A binder for this site on bacterial alanine–tRNA ligase faces a mixed chemical problem. The surface combines hydrophobic side chains, which are favorably shielded from water, with a β-strand whose backbone offers hydrogen bonds and acidic groups that are costly to bury without a partner.

The target sequence, possibly a single domain of the enzyme, is: MLEGVEAKALRSMVDDFKNQLGSAIIVLGLAEENKVSLIVGVTKDLVSKIRAGDLVKFVAQQVGGKGGGRPDMALAGGTQPQNLESAIVSVKDWLQENL

The starting binder is a 123-residue nanobody: EVQLLESGGGEVQPGGSLRLSCAASGFTFDWDVLSWYRQAPGKQREWVSIINDAGLTHYAESVKGRFTISRDNAKNTLYLQMSSLRAEDTAVYYCARFVLLVLKRPRKKLGYWGQGTLVTVKP

Predicted structure:
Amino acid sequence: MLEGVEAKALRSMVDDFKNQLGSAIIVLGLAEENKVSLIVGVTKDLVSKIRAGDLVKFVAQQVGGKGGGRPDMALAGGTQPQNLESAIVSVKDWLQENL
Amino acid sequence: EVQLLESGGGEVQPGGSLRLSCAASGFTFDWDVLSWYRQAPGKQREWVSIINDAGLTHYAESVKGRFTISRDNAKNTLYLQMSSLRAEDTAVYYCARFVLLVLKRPRKKLGYWGQGTLVTVKP
């Protein structure tokens, strides 16, 4: 689970990506020895179609975790870091099916 | 093979300075979100600092004003300049690269972009 200051920093990074890109879905993840940390950002123009909380839940389930947040930004943790890369790769297919 | 290789550690007196480096191989820094972590003996690993592609930085409260994170994309290297070092800074320092997926929609200002690309850091 992300710590308070680290979580604020990750939200800031995601907000900066949103500003640079204008219209995007952003998934950041870090695998540690026994845990996974995830953050998802969705720009305002896309939140009516894809909510960050729904996407982060989809990824987190694959890494043995859960999460949530606002429509434009959500965080999650997990316990299965070995699955992080495949979980993030699966996001592209999930989005195609849900758009 | 993708690797991140830390260097620049060593022994220093209190109040001294060190510059740590993290050289990347097998890939070139682009949109990467990069960070430094440290682990002191008998303690949990803790986050130190983070930087994104645009140079936006954040620091743990315990190192603010003493440590500076930077990146040199031409040299494919992440740095941590440490100054005013204290006994509590004793730790193994390592760098990390976040797994990132960016899926973009076309914008008039930026032109049309394809879908985002998964960036994977292999062990």
């Amino acid at each position: 689970m992300l710590e308070g200051v680290e979580a604020k920093a990750l939200r800031s990074m995601v907000d900066d990506f949103k500003n640079q890109l204008g219209s995007a879905i952003i998934v950041l993840g870090l695998a540690e020895e026994n845990k996974v940390s995830l953050i998802v950002g969705v720009t305002k123009d896309l939140v009516s179609k894809i909510r960050a909380g729904d996407l982060v839940k989809f990824v987190a389930q694959q890494v043995g975790g859960k999460g949530g947040g606002r429509p434009d930004m959500a965080l999650a943790g997990g316990t299965q870091p070995q699955n992080l890369e495949s979980a993030i790769v699966s996001v592209k297919d999930w989005l195609q099916e849900n758009l | 093979e993708v690797q991140l290789l830390e260097s620049g550690g060593g022994e220093v007196q209190p109040g001294g300075s060190l510059r740590l480096s993290c050289a990347a191989s097998g890939f070139t820094f682009d949109w990467d979100v990069l960070s430094w972590y440290r682990q002191a003996p008998g303690k949990q690993r803790e986050w130190v600092s983070i930087i994104n592609d645009a140079g936006l930085t954040h620091y743990a409260e315990s190192v603010k004003g003493r440590f500076t994170i930077s990146r040199d994309n031409a040299k494919n290297t992440l740095y941590l300049q440490m100054s005013s070092l204290r006994a509590e800074d004793t730790a193994v320092y390592y760098c990390a690269r976040f797994v990132l997926l960016v899926l973009k929609r076309p914008r008039k200002k930026l032109g049309y972009w394809g879908q985002g690309t998964l960036v994977t850091v292999k062990p």

Residues are numbered sequentially along each chain, not by an antibody convention. All structures and binding outcomes described here are computed rather than measured.

Initially, the binder's CDR2 loop lies against the target helix bearing Met13 and Asp16, while CDR3 runs along the target strand containing Val27 and Gly29. Each variant is made from, and compared with, the best design so far, called the incumbent.

## Variant 1: His58→Tyr

It would seem that His58→Tyr leaves predicted affinity much lower. In CDR2, His58 rests against target Ala9 and Ser12 and hydrogen-bonds to the serine. The variant cannot be placed reliably on the target, perhaps because the longer tyrosine cannot reproduce that geometry.

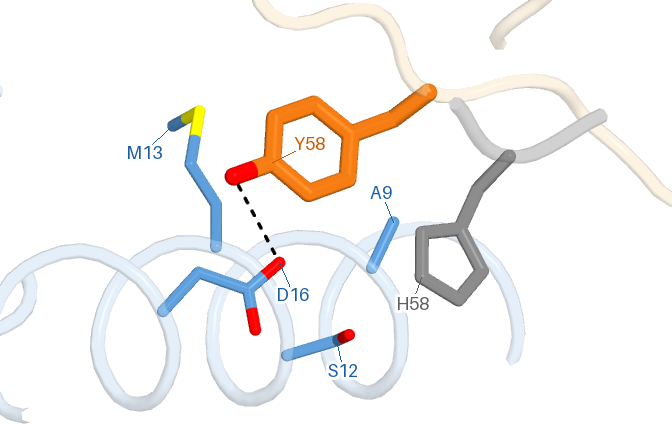
His58→Tyr near target Ala9, Ser12, Met13 and Asp16, with the old side chain gray, the new one orange and target residues blue. Only one of the repeated predictions is pictured each time, with dashes for its possible hydrogen bonds; the text goes by what most predictions agree on, which may be fewer bonds.

## Variant 2: Leu100→Arg

For the binder carrying Leu100→Arg, modelled association is disfavored relative to the incumbent. Leu100 in CDR3 sits against target Phe17 and Leu28. Arginine yields no dependable binding geometry, plausibly because this nonpolar patch offers nothing to compensate its charge.

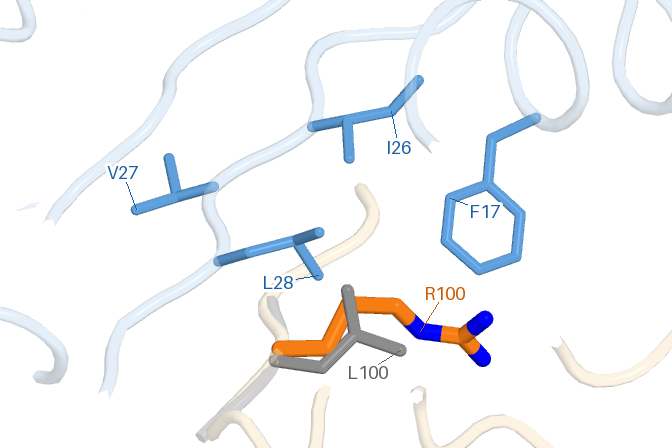
Leu100→Arg beside target Phe17, Ile26, Val27 and Leu28.

## Variant 3: His58→Trp

Our model suggests that His58→Trp greatly hinders recognition of the target. The histidine's contacts with target Ala9 and Ser12 give way to an uncertain complex. Tryptophan, like tyrosine, can donate a hydrogen bond, so size and the placement of the polar group probably matter here.

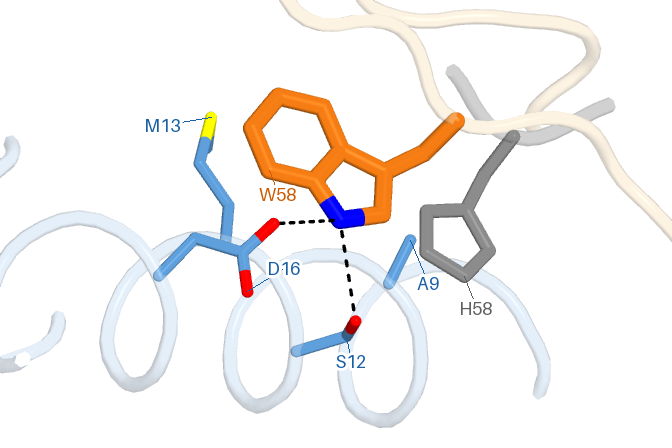
His58→Trp with target Ala9, Ser12, Met13 and Asp16.

## Variant 4: Leu100→Phe

With Leu100→Phe on the binder, computed affinity roughly matches that of the incumbent. Phenylalanine meets target Phe17 and Leu28 as leucine does, and binder Val102 gains contact with target Leu21. The patch appears to accept either hydrophobic shape, and leucine is retained.

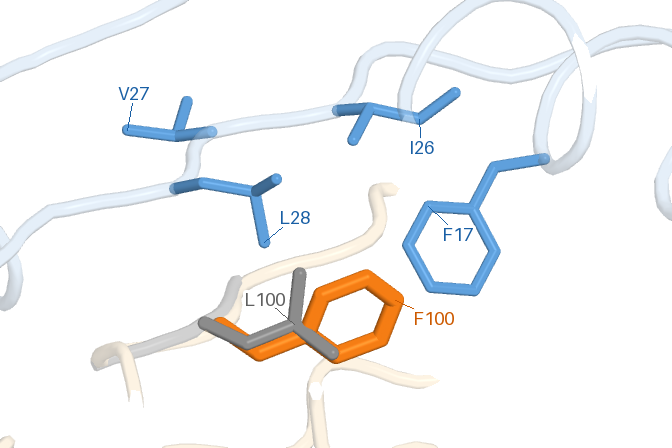
Leu100→Phe beside target Phe17, Ile26, Val27 and Leu28.

## Variant 5: Arg107→Ser

Arg107→Ser seems to leave predicted affinity about where it was. Neither residue makes a persistent target contact from this CDR3 position, which may be why removing the charge matters little. Arginine stays.

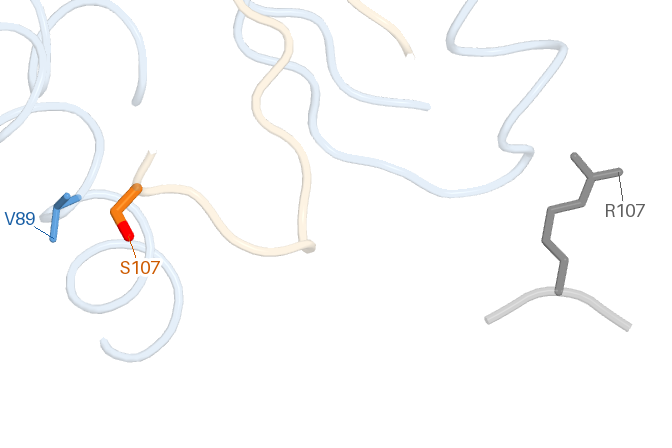
Arg107→Ser near target Val89, with the old binder superposed on the new pose.

## Variant 6: Phe98→Val

For the binder carrying Phe98→Val, association is predicted to be strongly disfavored. Phe98 in CDR3 spans target Leu10 on the helix and Gly29 and Leu30 on the strand. The variant has no well-defined docking, and valine is probably too short to bridge these elements.

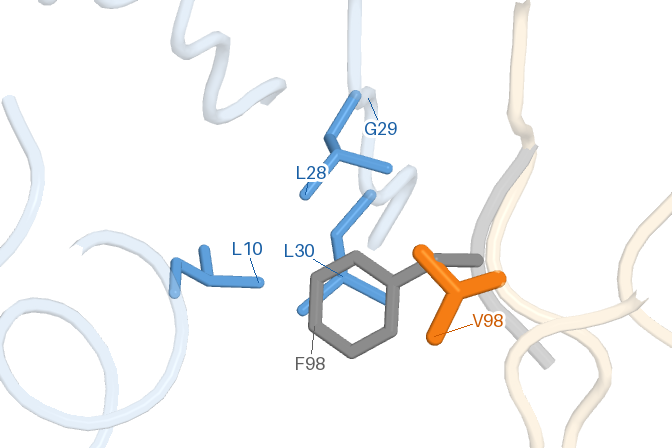
Phe98→Val among target Leu10, Leu28, Gly29 and Leu30.

## Variant 7: Leu100→Asp

Our model suggests that Leu100→Asp hinders recognition. Leucine covers target Phe17 and Leu28, whereas the aspartate variant cannot be positioned with confidence. Since both charges are penalized and phenylalanine is tolerated, this position appears to need nonpolar character.

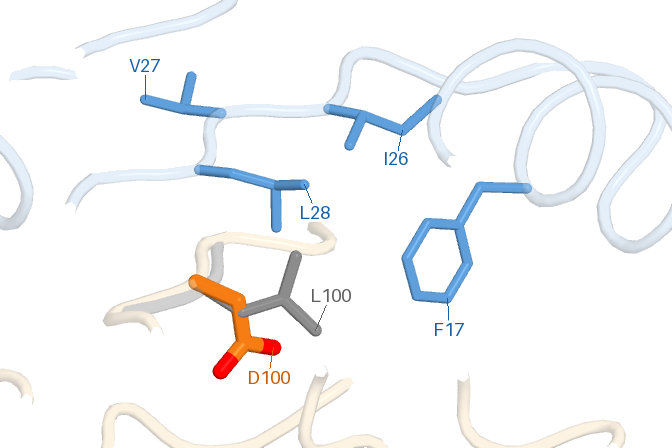
Leu100→Asp beside target Phe17, Ile26, Val27 and Leu28.

## Variant 8: Trp31→Gly

With Trp31→Gly, expected affinity falls below that of the incumbent. Trp31 in CDR1 lies against target Phe17 and Leu21, and without it the binding arrangement is uncertain. Glycine removes a broad hydrophobic surface and loosens the backbone, either of which could contribute.

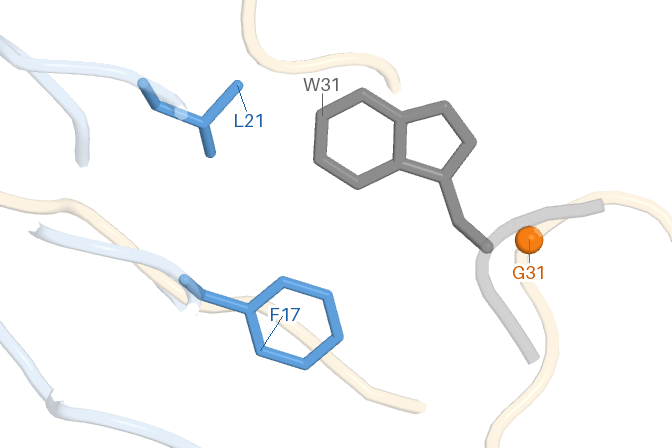
Trp31→Gly near target Phe17 and Leu21, with the variant superposed on the earlier design's pose.

## Variant 9: Ile50→Thr

It would seem that Ile50→Thr leaves computed affinity far lower. Ile50 in CDR2 presses against target Met13, while the variant gives no trustworthy complex. Threonine keeps the β-branch but is smaller and more polar, which likely makes it a poor partner for methionine.

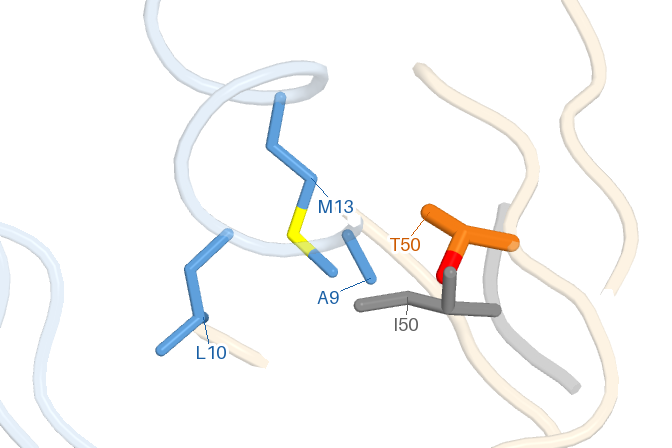
Ile50→Thr with target Ala9, Leu10 and Met13.

## Variant 10: Val99→Pro

For the binder carrying Val99→Pro, modelled association is heavily disfavored. The backbone of Val99 in CDR3 hydrogen-bonds to that of target Gly29. Proline lacks an amide hydrogen and restricts backbone angles, so it probably disrupts strand pairing, although the variant's placement is too uncertain to show this.

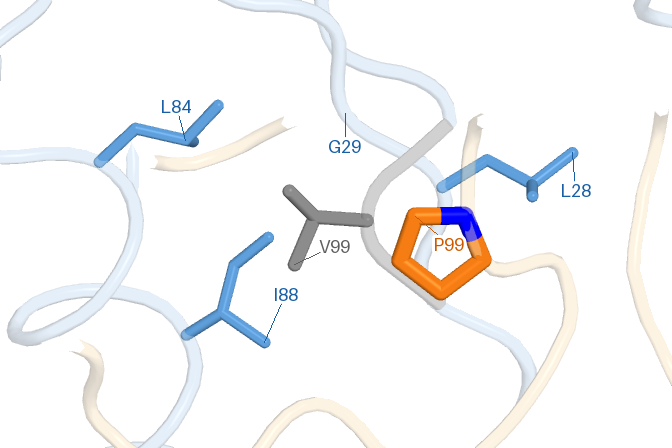
Val99→Pro near target Leu28, Gly29, Leu84 and Ile88, with the variant superposed on the earlier design's pose.

## Variant 11: Leu110→Thr

Our model suggests that Leu110→Thr greatly enhances recognition, and this variant becomes the incumbent. Neither residue at this CDR3 position touches the target consistently in this comparison, so contacts do not explain the gain. A smaller, more polar side chain might favor a suitable loop conformation, but that is conjecture.

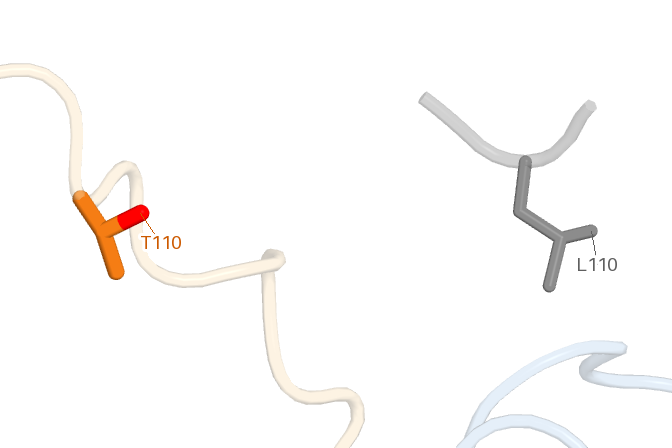
Leu110→Thr, with the old binder superposed on the new pose and no target residue near enough to draw.

## Variant 12: Leu56→Tyr

With Leu56→Tyr, predicted affinity drops far below that of the new incumbent. Leu56 in CDR2 contacts target Ser12, Met13 and Asp16, and tyrosine keeps Met13 and Asp16 but loses Ser12. A flat, rigid ring may follow this helical surface less closely than leucine does.

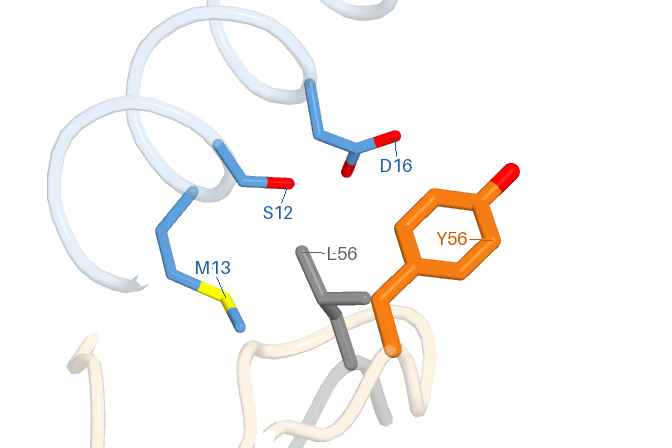
Leu56→Tyr beside target Ser12, Met13 and Asp16.

## Variant 13: Leu101→Ile

Leu101→Ile appears to leave modelled affinity much lower. Leu101 in CDR3 forms a backbone hydrogen bond with target Val27 and nestles against Val27, Ile88 and Val91. Isoleucine preserves the bond and the Ile88 contact but loses the packing against both valines.

Elsewhere, binder Val102 gains contact with target Leu21, and binder Tyr112 with target Leu30 and Ala31, without offsetting the loss. Because the two residues are isomers, the position of the branch is the likely cause.

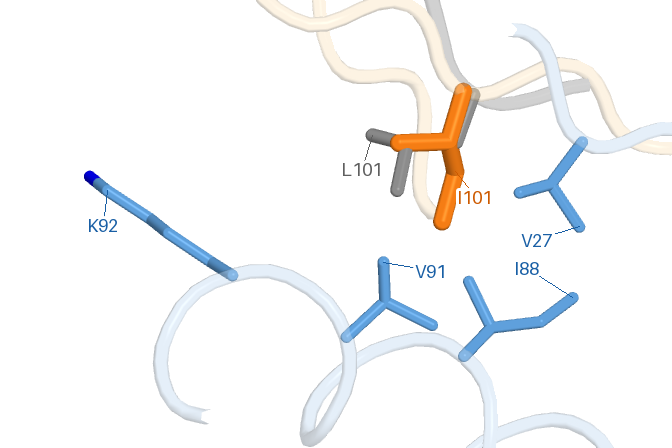
Leu101→Ile among target Val27, Ile88, Val91 and Lys92.

## Variant 14: Lys104→Tyr

For the binder carrying Lys104→Tyr, computed association is on par with the incumbent. Lys104 in CDR3 only grazes target Ser23 and Ala24, whereas tyrosine settles against target Ile25 and Leu46. The added packing brings no evident benefit, for reasons the contacts do not reveal, and lysine is kept.

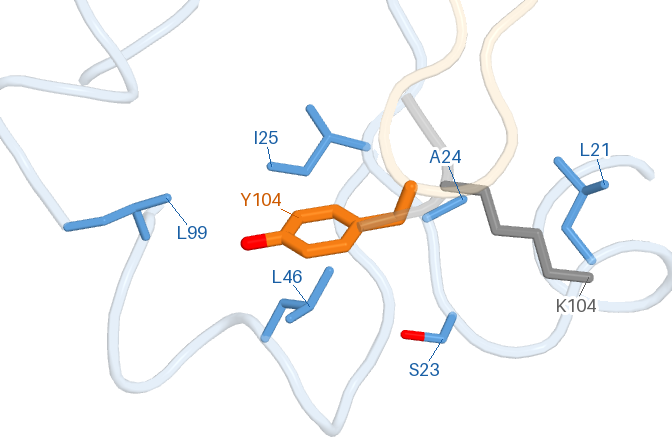
Lys104→Tyr near target Ser23, Ala24, Ile25 and Leu46.

## Variant 15: Asp53→Tyr

Our model suggests that Asp53→Tyr severely hinders recognition. Asp53 in CDR2 hydrogen-bonds to target Gln20 while lying near the like charge of target Asp16. Tyrosine removes that apparent repulsion and lies against target Phe17 and Gln20, but the hydrogen bond disappears. The bond, or aspartate's compact shape, may be worth more than relief of the repulsion.

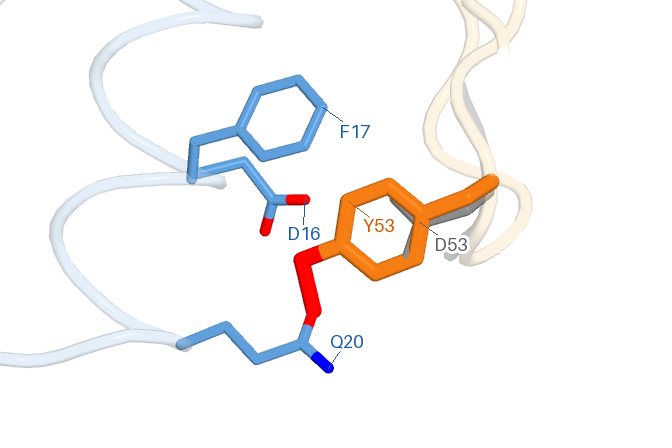
Asp53→Tyr beside target Asp16, Phe17 and Gln20.

## Variant 16: Leu103→Tyr

With Leu103→Tyr, predicted affinity rises above that of the incumbent, and the mutation is carried forward alongside Leu110→Thr. Leu103 in CDR3 pairs with the backbone of target Ile25 and touches target Leu95. Tyrosine retains both interactions and adds packing against target Ile25 and Leu99. Its larger ring plausibly covers more of the hydrophobic surface between the strand and the terminal helix.

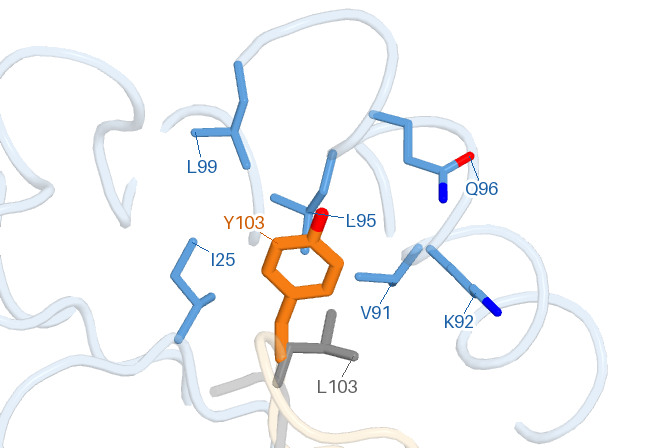
Leu103→Tyr among target Ile25, Val91, Leu95 and Leu99.

## Variant 17: Gly111→Arg

It would seem that Gly111→Arg leaves expected affinity far lower. The backbone of Gly111 in CDR3 hydrogen-bonds to target Glu85, whereas arginine makes no lasting contact despite its complementary charge. Binder Trp113 also loses its packing against target Leu30 and its hydrogen bond to the target Ala31 backbone.

Binder Val99 exchanges packing against target Gly29 for Glu85, and binder Lys104 gains contact with target Leu21. These scattered changes suggest that the loop rearranges to accommodate the arginine.

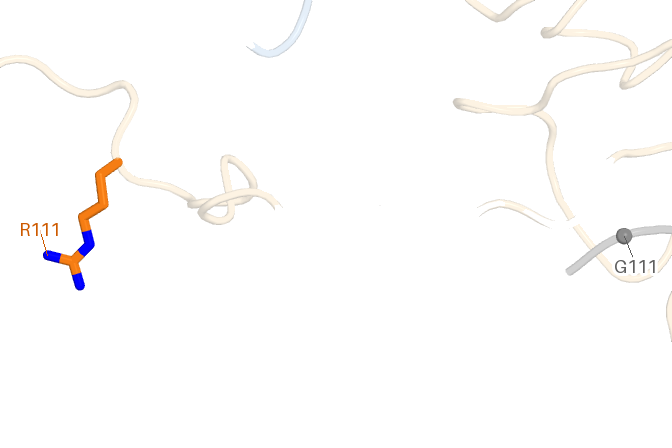
Gly111→Arg, with the old binder superposed on the new pose and no target residue near enough to draw.

## Variant 18: Val33→Phe

For the binder carrying Val33→Phe, association is predicted to be strongly disfavored. Val33 in CDR1 shares target Phe17 and Leu28 with binder Leu100. No reliable complex emerges with phenylalanine, which may be too bulky for space that is already well filled.

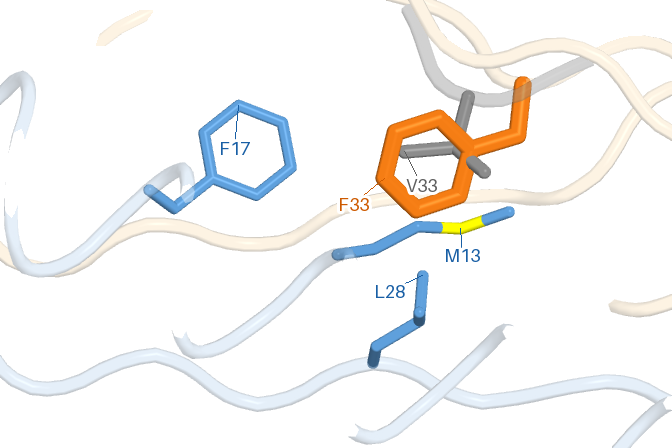
Val33→Phe beside target Met13, Phe17 and Leu28.

## The resulting design and the target's preferences

The best design overall carries Leu103→Tyr/Leu110→Thr: EVQLLESGGGEVQPGGSLRLSCAASGFTFDWDVLSWYRQAPGKQREWVSIINDAGLTHYAESVKGRFTISRDNAKNTLYLQMSSLRAEDTAVYYCARFVLLVYKRPRKKTGYWGQGTLVTVKP

It is predicted to bind far better than the starting nanobody, and its interface is modelled with confidence. In this complex binder Thr110 rests against target Glu85, a contact that is not steady when the mutation first appears.

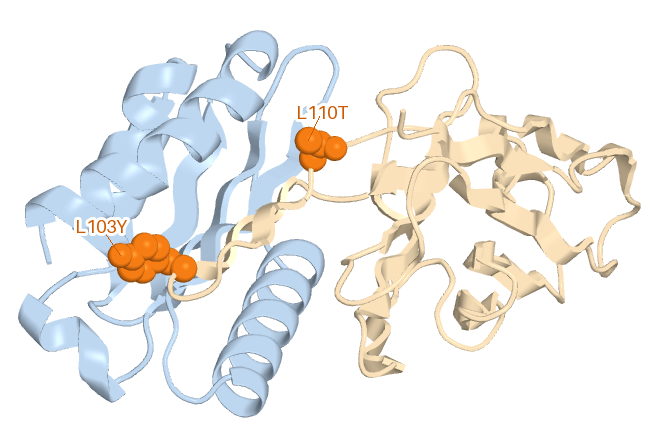
The whole final complex, with the target pale blue, the binder pale orange and the side chains of Leu103→Tyr/Leu110→Thr as orange spheres.

The predictions favor a CDR3 that extends the target's sheet, with the backbones of binder residues 99, 101 and 103 pairing with target Gly29, Val27 and Ile25. Along this stretch they favor phenylalanine at 98, leucine or phenylalanine at 100, leucine at 101 and tyrosine at 103. Later in the loop they prefer threonine to leucine at 110, for unclear reasons, and glycine to arginine at 111. Positions 104 and 107 tolerate the substitutions tried.

Against the target helix, the favored binder residues are moderately sized hydrophobes at 33, 50 and 56, and compact hydrogen-bonding residues at 53 and 58, facing target Gln20 and Ser12. Tryptophan is preferred to glycine at binder position 31, although it is not among the final design's contacts.

On the binder, the predictions argue against charge at 100, proline at 99, isoleucine at 101, smaller side chains at 50 and 98, and large aromatics at 33, 53, 56 and 58. They favor added bulk only at 103, where it extends hydrophobic coverage while preserving the backbone pairing.